User: The target is the insertion element IS150 protein InsJ-like helix-turn-helix domain-containing protein from Nostocales.

Target sequence: MTHEANQFQDFESYNVNNGKFLTPFQRKVLLKALQTHLQPEYRRRIEVMLLADRGKSQTHICEILGCSYHMARYWIGVAKAGLAHKWQSVGRIV

Starting nanobody, numbered sequentially: EVQLVESGGGLVQAGDSLRLSCTASGRTLDDYAVAWFRQAPGKEREFVSVITIILRTTDYADSVRGRFSISADSAKNTVYLQMNSLKPEDTAVYYCAVSSSYRRSLLRRPESYSHWGQGTQVTVSS

Folding the sequences together gives this model.
């Protein structure tokens, strides 16, 4: 008995993600930033946002990157709010 | 199921260049970390280079940094390893491999890779 197709089902609807919420400019800037030497935390924020933009679920992103659930959830939210440019912020953004 | 075929190996002279290809079938490489490893006679398999296609990030072993360049062509489902300024110590069988993890601490470890090609021989004479 196979499970229903290719869905990352869980108890929260926000764990299902269609992606494509970054503008082409935002995506290009984030991809370019990854080419530089970044502090590990800043790198992870960018990676979360880019993976989510490609349609990866929060659960899948945590598996891919080995990052915490709360960190991934937060930065997916930042990206969806159109605030991807704030990846170097120290305090709360949203 | 992803299947990987390497090509482009051969016998060359020190100082020459060579380009290896790793072509995938069954699945797109876009969702994987794709790496090259090499194994010289009597030695353990060692990390050479890795690319994450979605993130466009690369990493290289210190012994090849500045001489080798990894790239991808998603339309051809192929990853390349451009090897310049080849040395006799680059002689090895070169393998491509894929991983579903992007964790940087794991990508240099052969144990993190789920599928491997058959390998292509590179021999560099002095």
């Amino acid at each position: 008995m196979t499970h229903e197709a290719n869905q990352f089902q869980d108890f929260e609807s926000y764990n299902v993600n269609n992606g494509k919420f970054l503008t082409p400019f935002q995506r290009k800037v984030l991809l370019k930033a990854l080419q530089t030497h970044l502090q590990p935390e800043y790198r992870r924020r960018i990676e979360v946002m880019l993976l989510a933009d490609r349609g990866k679920s929060q659960t899948h992103i945590c598996e891919i990157l080995g990052c915490s659930y709360h960190m991934a959830r937060y930065w997916i939210g930042v990206a969806k709010a159109g605030l991807a440019h704030k990846w170097q912020s120290v305090g709360r953004i949203v | 199921e992803v299947q990987l075929v390497e090509s482009g190996g051969g016998l060359v002279q020190a100082g020459d260049s060579l380009r290896l290809s790793c072509t995938a079938s069954g699945r797109t490489l876009d969702d994987y970390a794709v790496a090259w490893f090499r194994q010289a006679p009597g030695k353990e398999r060692e990390f050479v280079s890795v690319i994450t296609i979605i993130l466009r990030t690369t990493d290289y072993a210190d012994s090849v940094r500045g001489r080798f360049s990894i790239s991808a062509d998603s339309a051809k489902n192929t990853v390349y390893l451009q090897m310049n300024s080849l040395k006799p110590e680059d002689t090895a069988v070169y393998y491509c491999a894929v991983s579903s993890s992007y964790r940087r601490s794991l990508l240099r470890r052969p144990e993190s890779y789920s599928h491997w090609g058959q390998g292509t021989q590179v021999t560099v004479s002095s």

Reply: All the structures and binding outcomes here are computed predictions, not measurements.

User: The first trial is D31W+L55Y on the binder. What happens?

Reply: The pair is predicted to weaken binding greatly. Originally, binder Asp31 forms a salt bridge with target Lys56, and binder Leu55 sits in a mostly hydrophobic patch of target Leu34, Glu47, Leu50 and Leu51. The variant cannot be placed reliably. Lost charge or added bulk could be responsible, and the starting sequence remains the working design.

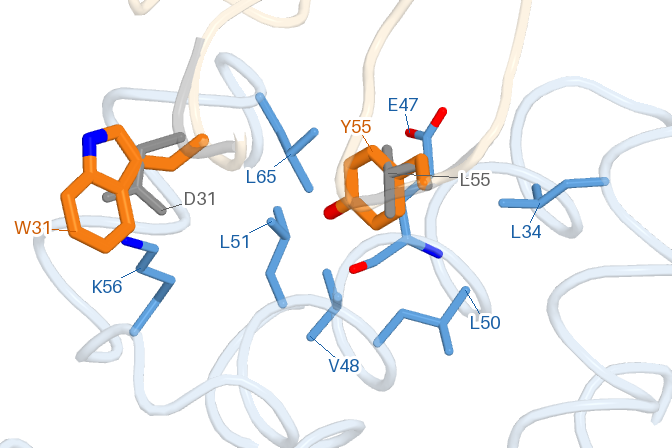
D31W+L55Y is overlaid on the earlier pose, with old side chains gray, new ones orange and target residues, including Leu34, Leu51 and Lys56, blue. These views use one predicted model apiece and draw its polar contacts as dashes; the text counts only contacts that most of the models share.

User: What about R103P in CDR3?

Reply: Predicted binding is reduced. Binder Arg103 lies against target Leu65 and Gly66, whereas the proline variant has no dependable pose. Proline may remove that packing or constrain the loop.

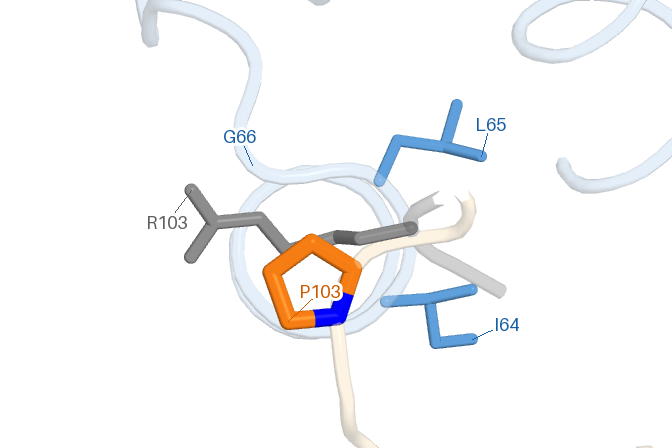
R103P is overlaid on the earlier pose beside target Ile64, Leu65 and Gly66.

User: How does S100Y+R104D fare?

Reply: The modelled interaction gets weaker. Binder Ser100 grazes target Ile64, while its tyrosine replacement rests on target Glu63. Binder Arg104 sits near the target's positive Arg43, but aspartate ends up near its negative Glu47, perhaps trading one repulsion for another.

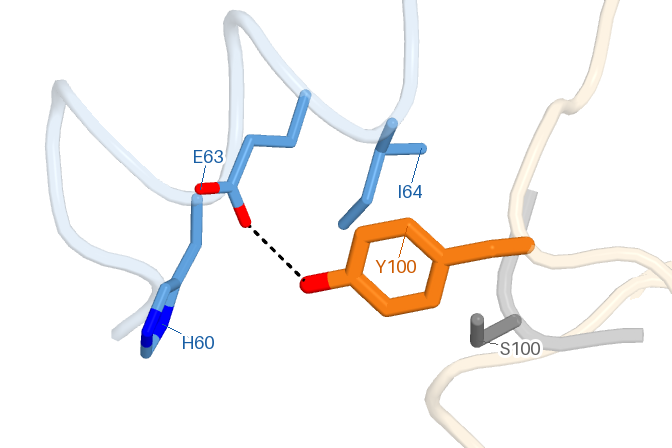
S100Y is shown with target His60, Glu63 and Ile64.

User: And Y102I?

Reply: It is predicted to be very harmful. Binder Tyr102 packs against target Ile64, and their backbones share a hydrogen bond. With isoleucine, no convincing pose emerges. A side chain branched close to the backbone may suit this pairing poorly.

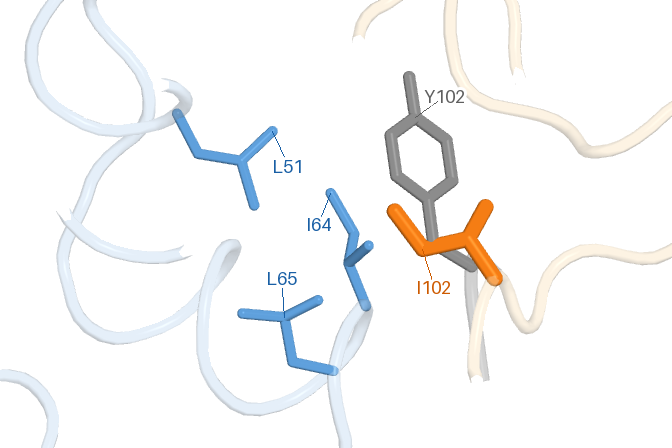
Y102I appears beside target Leu51, Ile64 and Leu65.

User: What does L55I+T57H do in CDR2?

Reply: Predicted binding is sharply reduced. Binder Leu55 and Thr57 both touch target Leu34 beforehand, and afterwards the binder's placement is uncertain. Isoleucine keeps the hydrophobicity but changes shape, while histidine adds bulk, so either might spoil the fit.

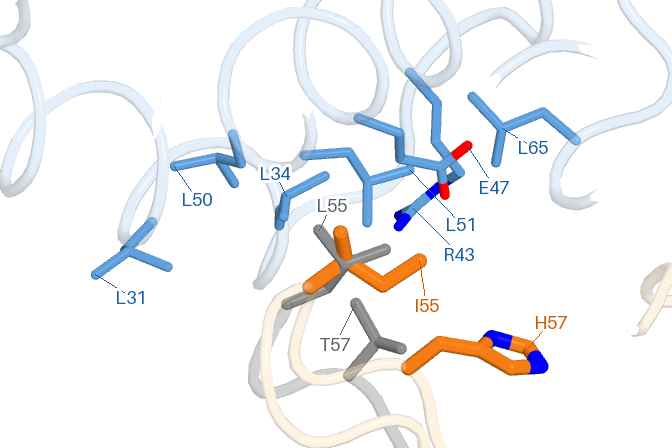
L55I+T57H is shown with target residues including Leu34, Glu47 and Leu51.

User: What comes of T52L?

Reply: It is predicted to diminish binding. Neither side chain makes a lasting contact with the target, so the effect is probably indirect. Binder Thr57 loses its packing against target Leu34, although binder Asp30 gains a salt bridge to target Arg54.

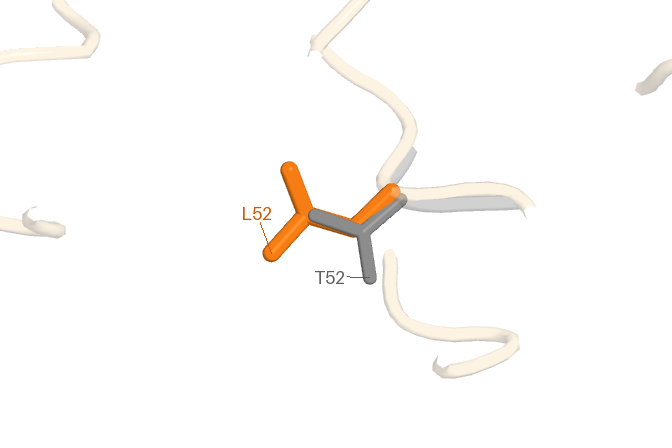
T52L is shown with no target residue near enough to draw.

User: R103K keeps the charge. How does it do?

Reply: The replacement is predicted to be harmful. Arginine's packing against target Leu65 and Gly66 gives way to an uncertain pose. Positive charge alone seems insufficient, and arginine's reach or flat guanidinium group may matter.

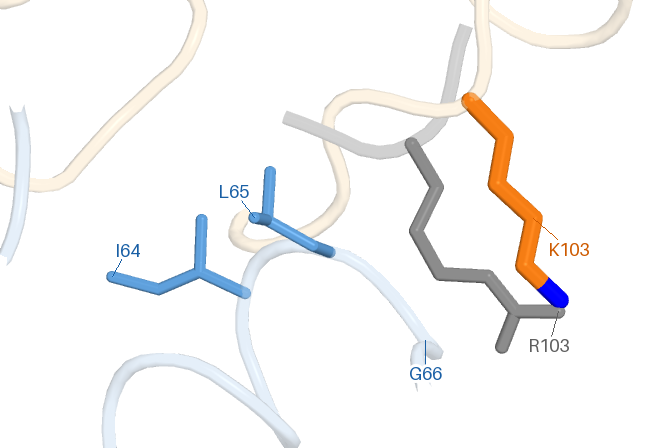
R103K appears with target Ile64, Leu65 and Gly66.

User: What about D31E+L55Q?

Reply: The modelled interaction gets much weaker, with no trustworthy pose. Glutamate keeps the charge that pairs with target Lys56 but lengthens the side chain. Glutamine brings a polar amide to the target's leucine patch, a plausible cost, though the two effects are not separated.

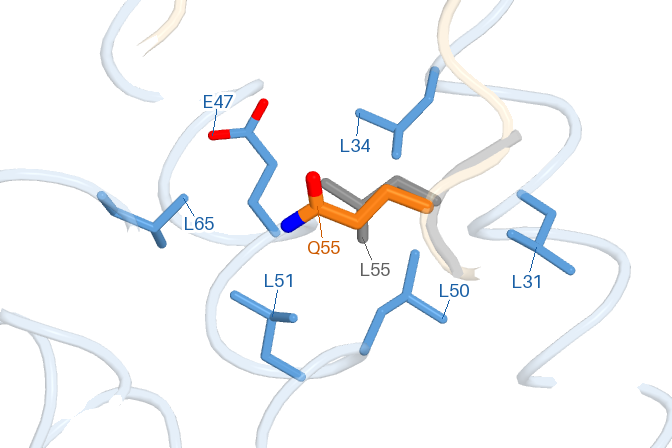
L55Q is overlaid on the earlier pose near target Leu34, Glu47, Leu50 and Leu51.

User: And T57L?

Reply: It is predicted to weaken binding severely. Binder Thr57 rests against target Leu34, but the leucine variant finds no clear placement. Despite the hydrophobic neighbour, this site may need threonine's small size or its hydroxyl.

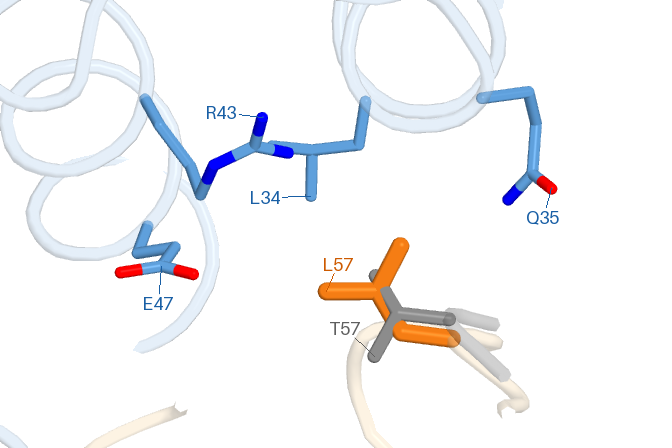
T57L is shown with target Leu34, Gln35, Arg43 and Glu47.

User: What happens with S100T?

Reply: Predicted binding is improved, and Thr100 enters the working design. Serine and threonine both only brush target Ile64, so the contacts do not explain the gain.

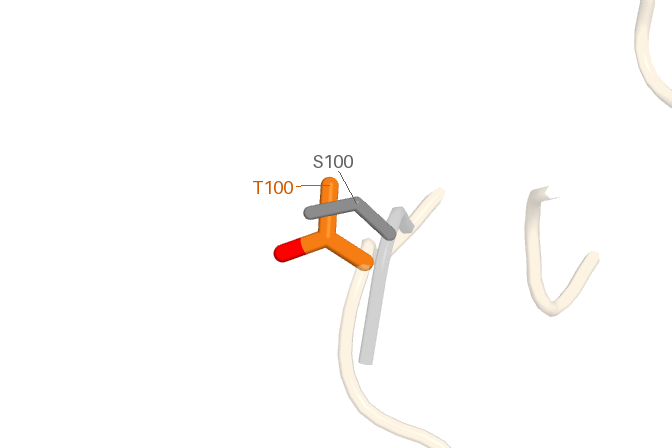
S100T is shown without any target residue in drawing range.

User: How does L55F+Y102F compare with that?

Reply: The pair is predicted to strengthen binding, and both replacements carry forward. Binder Phe55 keeps leucine's contacts, reaches target Leu65 and adds a backbone hydrogen bond to target Gln35. Binder Phe102 retains the packing and backbone bond with target Ile64 and also meets target Leu51. Binder Asp31 gains a salt bridge to target Arg54. The nonpolar rings may fill the hydrophobic surface more fully, but neither can be credited alone.

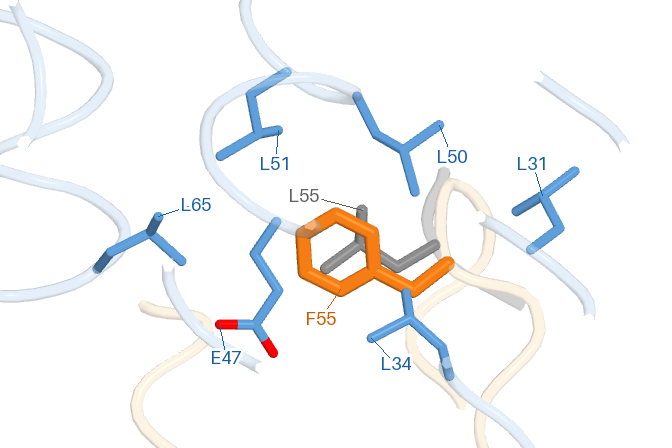
L55F is shown among target Leu31, Leu34, Glu47, Leu50, Leu51 and Leu65.

User: What does D31A do in CDR1?

Reply: Predicted binding is greatly reduced. Binder Asp31 bridges to target Arg54 and Lys56, while alanine holds no consistent contact. The pose shifts: binder Phe55 and Arg103 lose target Leu65, binder Phe102 loses target Leu51, and binder Ile53 picks up target Phe11. This suggests that the salt bridges help align the whole interface.

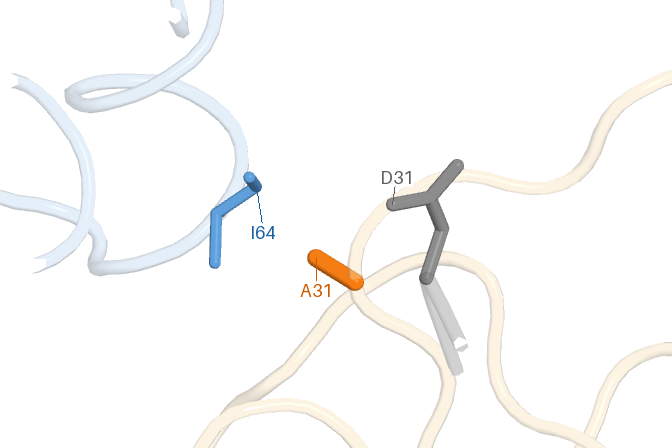
D31A is shown with target Ile64, the old binder overlaid on the new pose.

User: And R56P+R103K?

Reply: The combination is predicted to be very harmful. Binder Arg56 lies against target Leu31 and makes a backbone hydrogen bond to target Gln35, but the variant has no reliable pose. Lysine at binder position 103 is already unfavorable alone, and proline may add strain in CDR2.

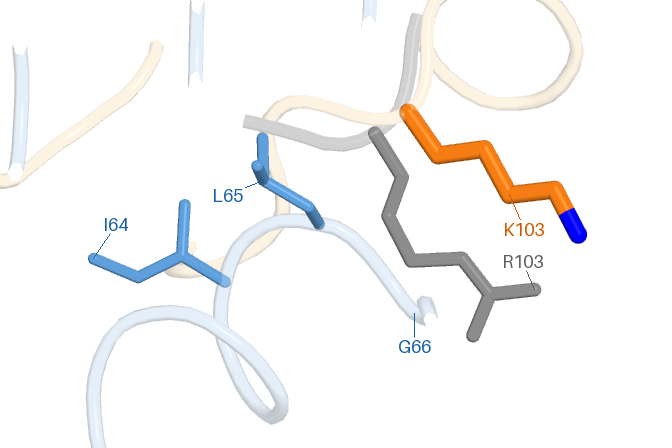
R103K is drawn beside target Ile64, Leu65 and Gly66.

User: What about R56A+F102L?

Reply: Predicted binding is essentially unchanged, so the working design stays as it is. Binder Ala56 gives up target Leu31, and binder Leu102 gives up target Leu51 while still touching target Ile64. Both keep their backbone hydrogen bonds, which may explain the tolerance, although binder Phe55 loses its own.

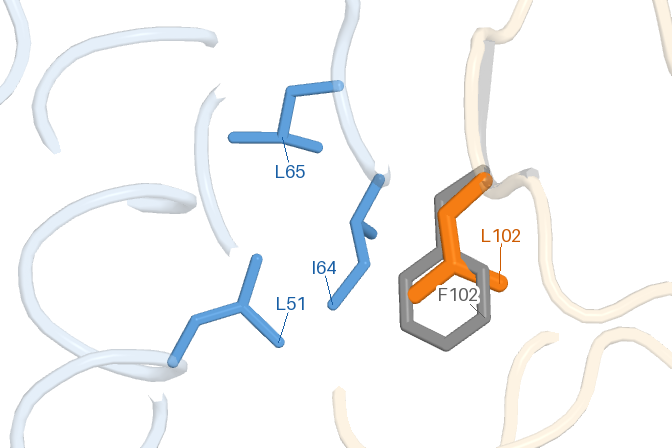
F102L appears with target Leu51, Ile64 and Leu65.

User: How does D31S+R56N fare?

Reply: It is predicted to diminish binding. Binder Ser31 only skims target Lys56, with both salt bridges gone. Binder Asn56 keeps the bond to target Gln35 but loses target Leu31. Binder Phe102 also trades target Leu51 for Leu65, which binder Phe55 no longer reaches. The missing charge is a likely contributor, given D31A.

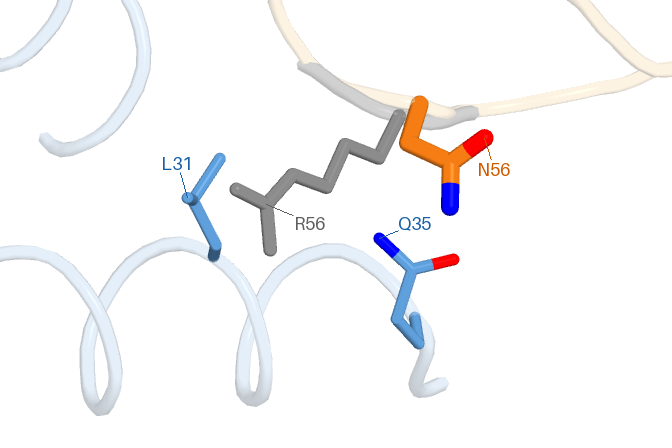
R56N is shown with target Leu31 and Gln35.

User: What comes of T52I+R56Q?

Reply: The modelled interaction gets stronger, and both replacements join the working design. Binder Gln56 keeps arginine's contacts with target Leu31 and Gln35, while binder Ile52, like threonine, has no stable target contact. The contacts therefore leave the gain unexplained. Isoleucine shares threonine's beta branching and might support the loop where leucine does not, but its effect is not isolated.

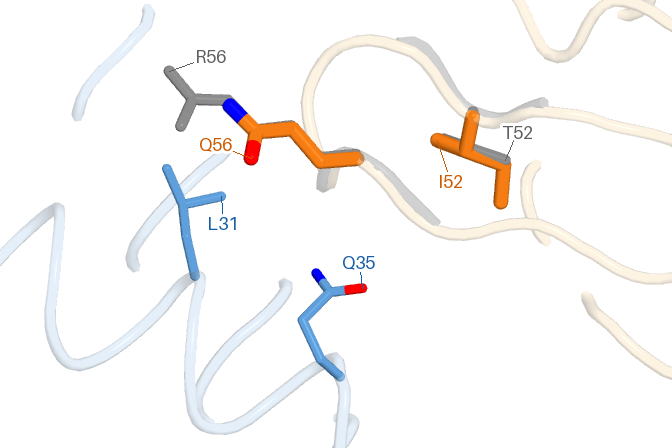
T52I+R56Q appears with target Leu31 and Gln35.

User: And Q56A+F102L?

Reply: This pair is predicted to weaken binding and is not kept. The backbone bonds to target Gln35 and Ile64 survive, but packing against target Leu31 and Leu51 is lost. The same alanine and leucine are predicted to be harmless in the earlier trial, so the difference may reflect giving up glutamine rather than arginine, or the presence of binder Ile52.

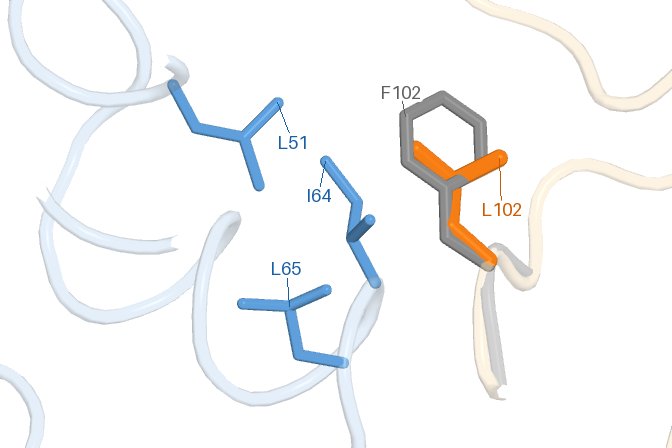
F102L is drawn beside target Leu51, Ile64 and Leu65.

User: Which design is best overall?

Reply: It is T52I+L55F+R56Q+S100T+Y102F, whose predicted binding is greatly improved over the start, with a confidently modelled interface.

Final sequence: EVQLVESGGGLVQAGDSLRLSCTASGRTLDDYAVAWFRQAPGKEREFVSVIIIIFQTTDYADSVRGRFSISADSAKNTVYLQMNSLKPEDTAVYYCAVSTSFRRSLLRRPESYSHWGQGTQVTVSS

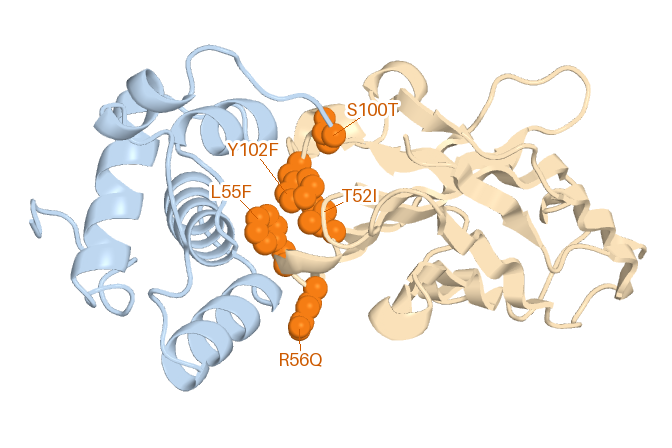
The final complex shows the target in pale blue, the binder in pale orange and the replaced side chains as orange spheres.

User: What does this target want from a binder?

Reply: The predictions favor a hydrophobic core with acidic residues beside it. Binder Ile54, Phe55 and Phe102 cover the target's helical surface around Leu34, Leu50, Leu51, Ile64 and Leu65. Binder Asp31 pairs with target Arg54 and Lys56, and binder Asp30 joins it at that arginine. Backbone hydrogen bonds tie CDR2 to target Gln35 and CDR3 to target Ile64.

Around this core, the favored binder has glutamine at 56, threonine at 57 and 100, arginine at 103 and a beta-branched residue at 52. Binder Arg104 packs against target Arg43 despite their like charges, and the only trial reversing its charge fares worse.

The predictions argue against removing the binder's charge at 31, and against leucine at 52 or 57, isoleucine at 102, and lysine or proline at 103. Tyrosine, isoleucine or glutamine at 55 and proline at 56 also look risky, though each appears only alongside another replacement.